Q: Which surface of the target does this nanobody cover?

A: One side of a helix and the neighbouring strands of small ribosomal subunit protein bS6, from a candidate division WOR-3 bacterium.

Q: Here are the sequences, each numbered sequentially, without an antibody scheme.

Target: MRNYEMVVILDTALADTDRDSLIGKLKNIIEKKGKLQAMEIWGKRELAYEINHRKEGFYVIFNFEAPPETINELKQEIRMNKSYLRELIVRK

Starting nanobody: EVQLVESGGGVVQPGGSLRLSCVASRISYRIYEGAWYRQTPGNQRDWLATILTAGIAFYADSVKGRFTVSRDNAKNTVYLQMNSLRPEDTALYYCRDSEKGYWGQGTLVTVSS

In silico complex, binder last:
């Protein structure tokens, strides 16, 4: 079990319900073998540079404790759906 | 301009329950993602729970099973039901709309024997 911070940037074109569903999927992956310590929704923010012709993203930050295999599952989920513009996961 | 207003705090014995409420100061403002935090003197605010627009709820491990976050979209109100309260739950409780970053002024909960 290690401590991580994950920043996820979602496509701002998502409907609220679709966005909530994706956030819920990430929560479920974390809680399968880990513990969610904190989450913050920063909302729509300008990107420092364009990603997929988007100038904004919807920012969500997770702080969690999980085994390393959870990181692989999170990356897999994020790569499978183009609505995720970017992820950054940092071990603490 | 827009403020979130917490209410429902008070003094309660250990094992007791309280229900906190959070509303926006303007009727035209809709709370999108409601979050609850608490703070003791000299410490950072601790995240407790978040409820999304569609009703999906997230909990810190420390309150899971004891606290329930909910919302009534018709009343534009977010709730925190706190059960099995312990002295360590004594804190100033804040509501926040996570998407917009607004904070409330806080409502004090004191759990004492």

What are the outcomes based on?

A: Every gain, loss or unchanged result, like every structure, is computed rather than measured. Each mutant is compared with the template, the best design so far.

Q: What about phenylalanine in place of the binder's Leu52 and asparagine in place of its Ser98?

A: Leu52, in CDR2, rests against target Asp20 and Ile23; Ser98, in CDR3, against target Ile41. The pair brings a large predicted loss. No reliable binding pose emerges, and either mutation could be responsible.

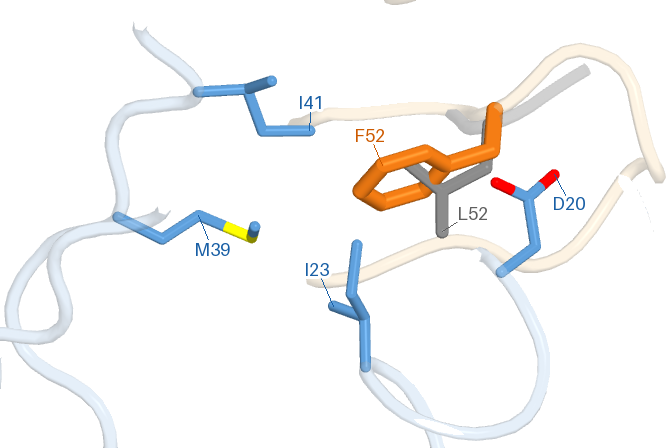
Phenylalanine (orange) in place of Leu52 (gray), overlaid on the template's pose, with target Asp20, Ile23, Met39 and Ile41 (blue). These views use one predicted model apiece and draw its polar contacts as dashes; only those that persist from model to model count as bonds in the text.

Q: And threonine in place of Ala57, in CDR2?

A: Ala57 grazes target Lys27. The mutant ranks about the same, so the template stays. Threonine's contact is just as marginal.

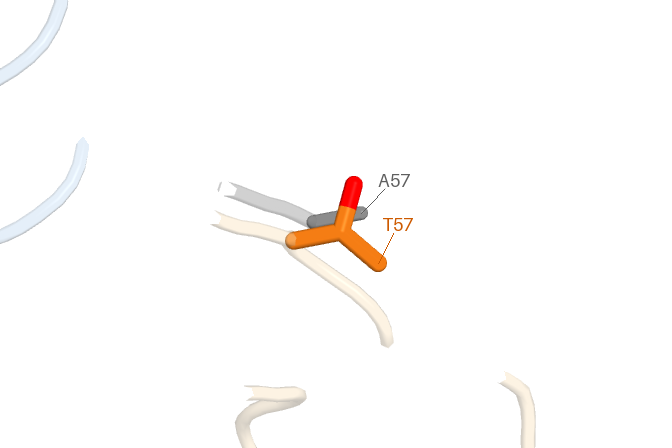
Threonine in place of Ala57, with no target residue close enough to draw.

Q: Lysine in place of Thr50, with tyrosine in place of the binder's Phe58?

A: Both CDR2 residues touch target Met39, and Phe58 also meets target Ile23, Lys27 and Leu36. This mutant ranks far lower. Its pose is uncertain; added charge or polarity may suit this largely hydrophobic patch poorly.

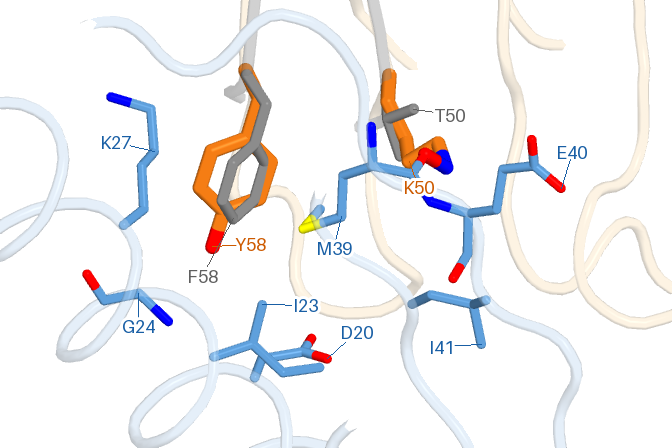
Lysine in place of Thr50 and tyrosine in place of Phe58, near target Ile23, Lys27 and Met39.

Q: How about leucine in place of Ile56, tyrosine in place of Phe58 and aspartate in place of Tyr59, all in CDR2?

A: Ile56 contacts target Asp20, Phe58 covers the hydrophobic patch, and Tyr59 skims target Glu31 and Leu36. Binding is predicted to weaken sharply. With no dependable pose, the cause stays open.

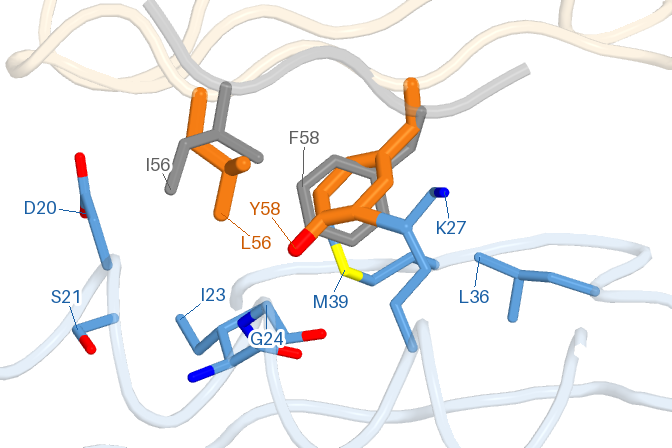
Leucine in place of Ile56 and tyrosine in place of Phe58, near target Asp20, Ile23 and Lys27.

Q: What does asparagine in place of Leu52 do?

A: Leucine lies on the target helix at Asp20 and Ile23. The predicted loss is large. No convincing complex forms, plausibly because a polar amide cannot replace leucine's hydrophobic contact.

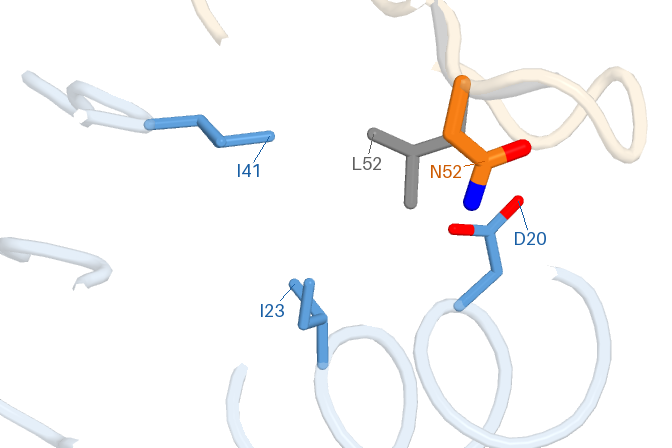
Asparagine in place of Leu52, overlaid on the template's pose, with target Asp20, Ile23 and Ile41.

Q: Serine in place of Glu33, in CDR1?

A: Glu33 leans on target Ile41. This mutant ranks higher and becomes the template. Serine hardly reaches that isoleucine, so the benefit may come from removing a charge beside a hydrophobic side chain.

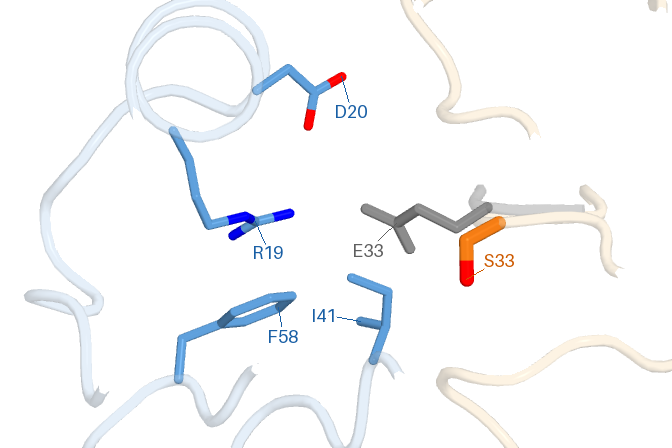
Serine in place of Glu33, near target Arg19, Asp20, Ile41 and Phe58.

Q: Lysine in place of Leu52, tyrosine in place of Arg96 and arginine in place of Ser98?

A: Here Leu52 touches target Asp20, Ile23 and Ile41. In CDR3, Arg96 forms a salt bridge with target Glu40, and Ser98 meets target Ile41. The combination ranks far lower. It lacks a credible pose, and no single mutation can be blamed.

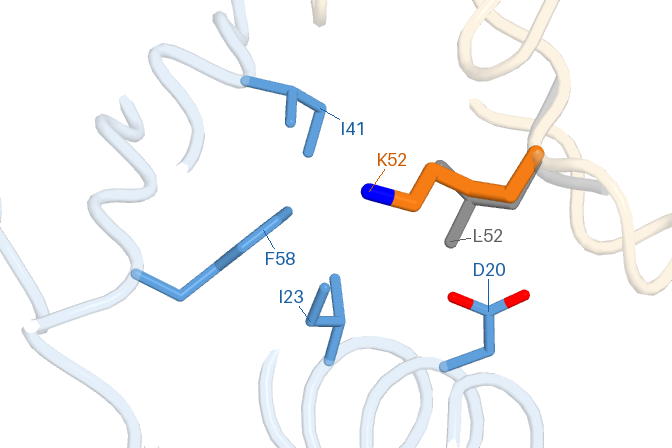
Lysine in place of Leu52, overlaid on the template's pose, with target Asp20, Ile23 and Ile41.

Q: What about serine in place of Ala54 with threonine in place of Ala57?

A: Ala54, in CDR2, sits against target Asp20 and hydrogen-bonds to it through the backbone; Ala57 brushes target Lys27. There is a predicted gain, and both mutations carry forward. Ser54 adds a side-chain hydrogen bond to that aspartate, and Thr57 a backbone bond to the lysine. Threonine alone was neutral earlier, which points to serine or the pairing.

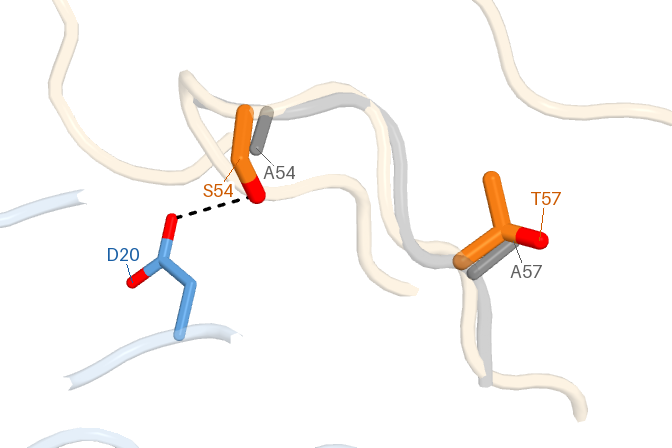
Serine in place of Ala54 and threonine in place of Ala57, with target Asp20.

Q: And leucine in place of Ser98?

A: Ser98 adjoins target Ile41. The mutation is predicted to weaken binding greatly. The pose becomes unreliable, perhaps because there is little room for a larger side chain.

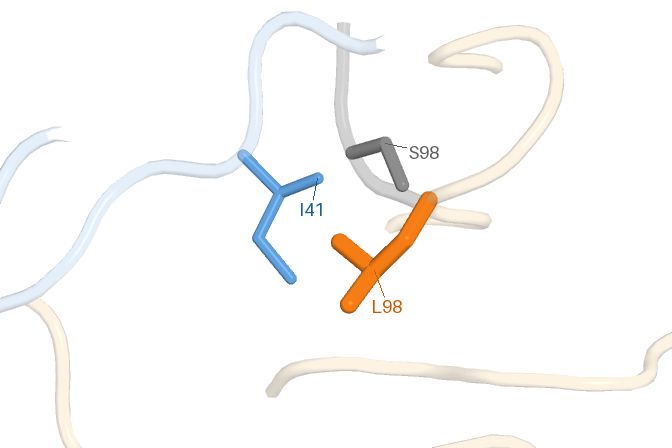
Leucine in place of Ser98, beside target Ile41.

Q: Phenylalanine in place of Leu52, isoleucine in place of Thr57 and serine in place of Glu99?

A: Leu52 meets the helix, Thr57 bonds to target Lys27, and Glu99, in CDR3, bonds backbone to backbone with target Ile41. A large predicted loss follows. No trustworthy contacts are available to explain it.

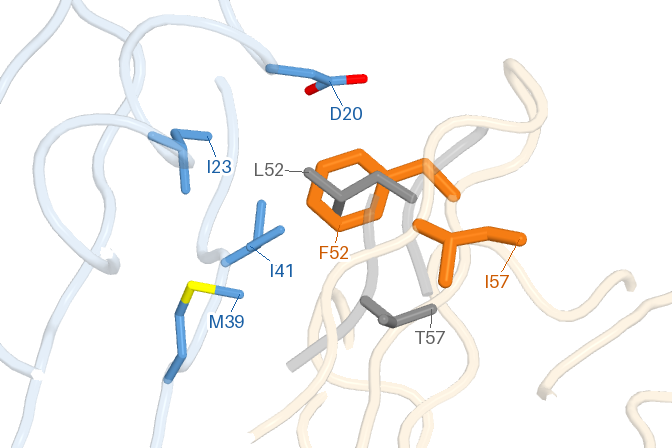
Phenylalanine in place of Leu52 and isoleucine in place of Thr57, with target Asp20, Ile23 and Met39.

Q: How about glycine in place of Tyr32, isoleucine in place of Thr53 and aspartate in place of Glu99?

A: Tyr32, in CDR1, hydrogen-bonds to target Arg19 and Asp20 and lies against Arg19 and Ile41. Thr53, in CDR2, grazes target Asp20; Glu99 has its backbone bond. This mutant ranks far higher and is the new template.

Gly32 makes no lasting contact, but Ile53 touches target Asp16 and forms a backbone hydrogen bond to Asp20. Asp99 forms a salt bridge with target Arg19 and meets the target's Phe58. Framework Tyr37 and Trp47 gain contact with target Glu40, while Trp47 leaves target Leu36 and Gln37, and binder Ile56 leaves target Asp20. Removing the ring may let the binder settle differently, though no mutation is isolated.

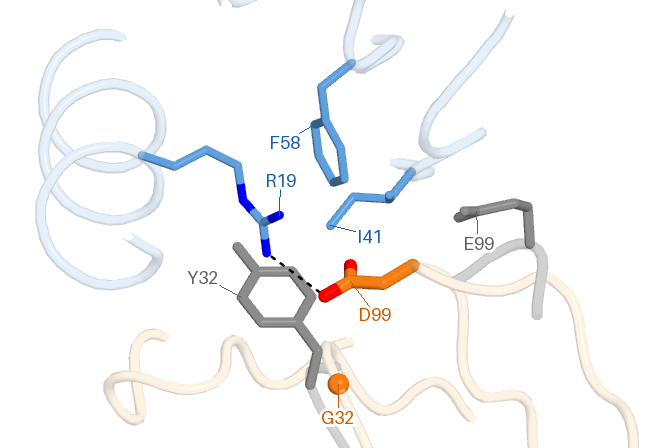
Glycine in place of Tyr32 and aspartate in place of Glu99, with the old binder overlaid on the new pose, near target Arg19, Ile41 and Phe58.

Q: Glutamine in place of Arg30, phenylalanine in place of Leu52 and asparagine in place of Ser98?

A: Arg30, in CDR1, has no stable contact; Leu52 touches the helix and Ser98 target Ile41. The predicted loss is large. The pose is unresolved, as it was with the latter two mutations alone.

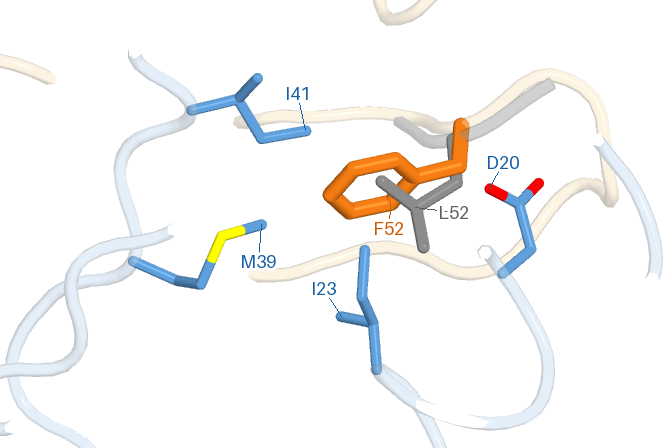
Phenylalanine in place of Leu52, overlaid on the template's pose, with target Asp20, Ile23 and Ile41.

Q: What does leucine in place of Asp99 do?

A: Asp99 pairs with target Arg19 and touches target Phe58. The mutant ranks lower. Leucine keeps the ring contact but loses the salt bridge, a likely cause. Other contacts shift too, and Ile53 loses its bond to target Asp20.

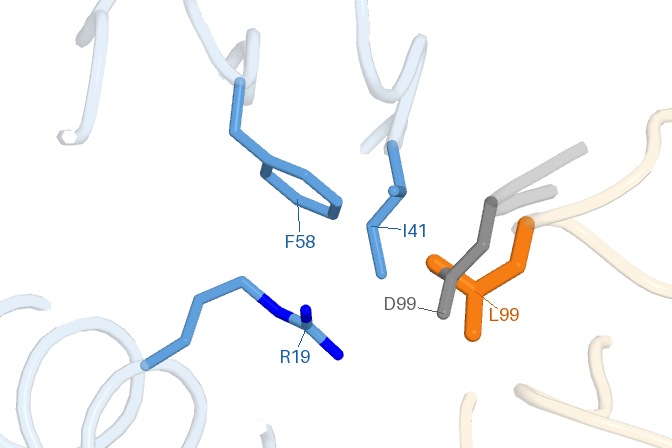
Leucine in place of Asp99, near target Arg19, Ile41 and Phe58.

Q: And phenylalanine in place of Leu52 by itself?

A: Leucine still meets target Asp20 and Ile23. This alone is predicted to weaken binding severely. No firm pose remains, suggesting that size and shape matter as well as hydrophobicity.

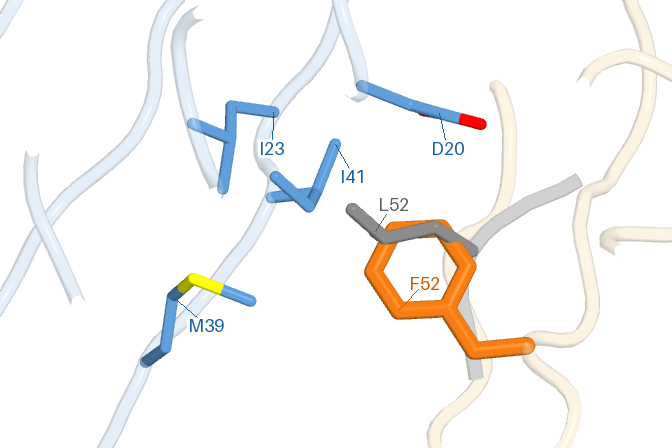
Phenylalanine in place of Leu52, near target Asp20, Ile23, Met39 and Ile41.

Q: Asparagine in place of Leu52, valine in place of the binder's Phe58 and isoleucine in place of Ser98?

A: The originals contact the target's helix, hydrophobic patch and Ile41, respectively. The mutant ranks far lower. Its placement is uncertain; asparagine at 52, unfavorable alone earlier, may be reason enough.

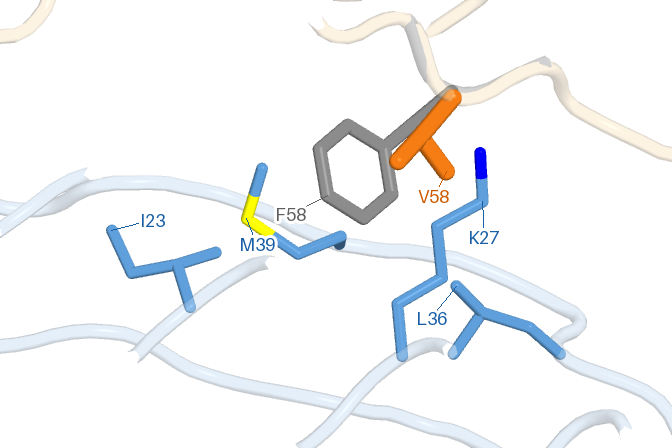
Valine in place of Phe58, overlaid on the template's pose, with target Ile23, Lys27, Leu36 and Met39.

Q: Methionine in place of Arg30, asparagine in place of Thr50 and threonine in place of Asp99?

A: Arg30 has no regular partner, Thr50 touches target Met39, and Asp99 pairs with target Arg19. The result is a large predicted loss. Met30 stays unengaged, Asn50 keeps the methionine contact, and binder Arg96 gains a bond to target Ile41's backbone. Thr99 only skims target Asp16, Arg19 and Phe58, so the missing salt bridge probably contributes.

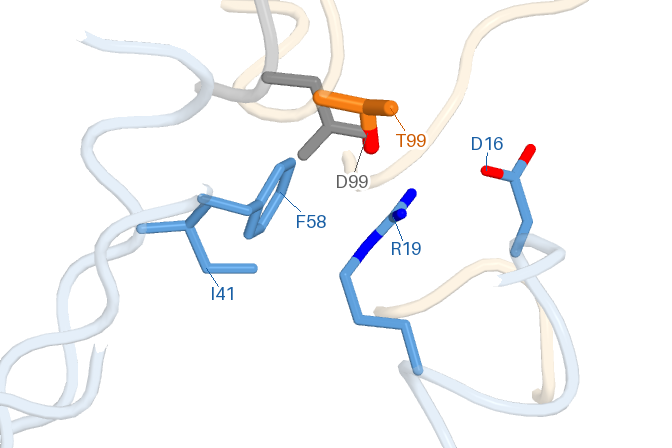
Threonine in place of Asp99, near target Asp16, Arg19 and Phe58.

Q: What about lysine in place of Leu52 with proline in place of Asp99?

A: Leu52 supplies helix contact and Asp99 the salt bridge. Binding is predicted to weaken markedly. There is no reliable pose, but neither replacement seems suited to the old role.

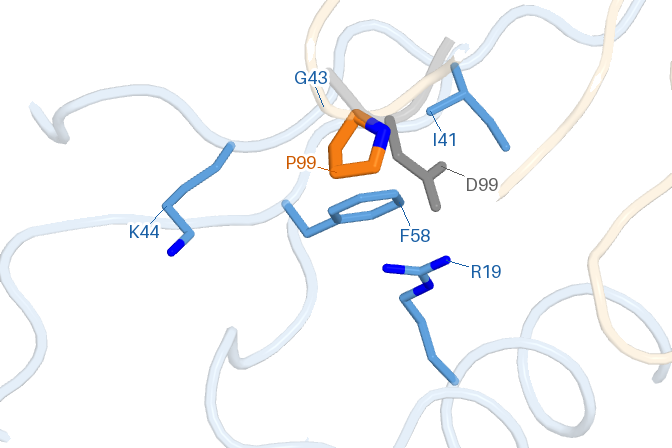
Proline in place of Asp99, overlaid on the template's pose, with target Arg19, Ile41 and Phe58.

Q: Tryptophan in place of both Leu52 and the binder's Phe58, with tyrosine in place of Asp99?

A: These engage the target's helix, hydrophobic patch and Arg19. The mutant ranks far lower. No clear pose emerges; the added bulk may crowd the interface.

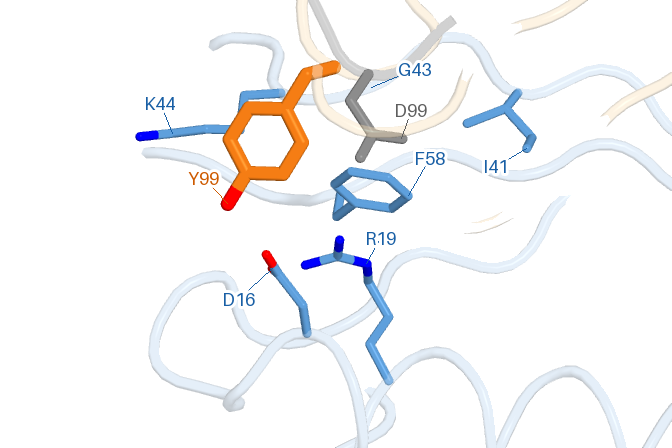
Tyrosine in place of Asp99, near target Asp16, Arg19 and Phe58.

Q: Which design is best overall?

A: The template carrying Gly32, Ser33, Ile53, Ser54, Thr57 and Asp99. It shows a large predicted gain over the start, with a confidently modelled interface.

Final nanobody: EVQLVESGGGVVQPGGSLRLSCVASRISYRIGSGAWYRQTPGNQRDWLATILISGITFYADSVKGRFTVSRDNAKNTVYLQMNSLRPEDTALYYCRDSDKGYWGQGTLVTVSS

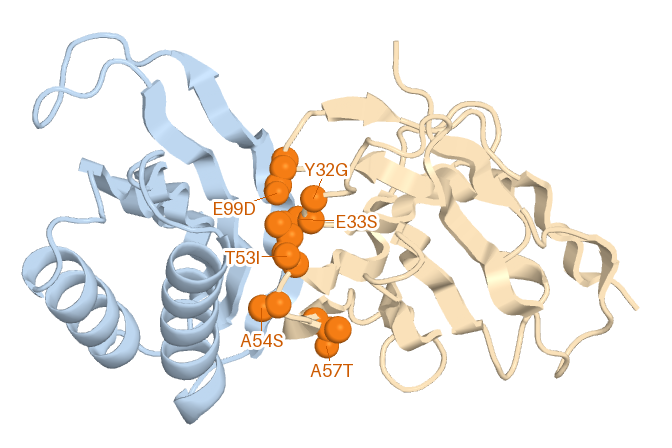
The final complex, with the target pale blue, the binder pale orange and side chains that differ from the start as orange spheres.

Q: So what does this target want from a binder?

A: The predictions favor leucine at 52 against target Asp20 and Ile23, a small serine at 98 beside target Ile41, and aspartate at 99 pairing with target Arg19. They also favor hydrogen bonds from Ile53 and Ser54 to target Asp20 and from Thr57 to target Lys27, with small residues at 32 and 33, though of these only Ser33 gives a gain on its own.

Binder Thr50 and Phe58 cover the patch around target Met39 and seem worth keeping, although neither is mutated alone. In the framework, Tyr37 and Trp47 meet target Glu40, and Asp61 pairs with target Lys35. The predictions argue against polar or aromatic residues at 52, bulk at 98, and losing the negative charge at 99.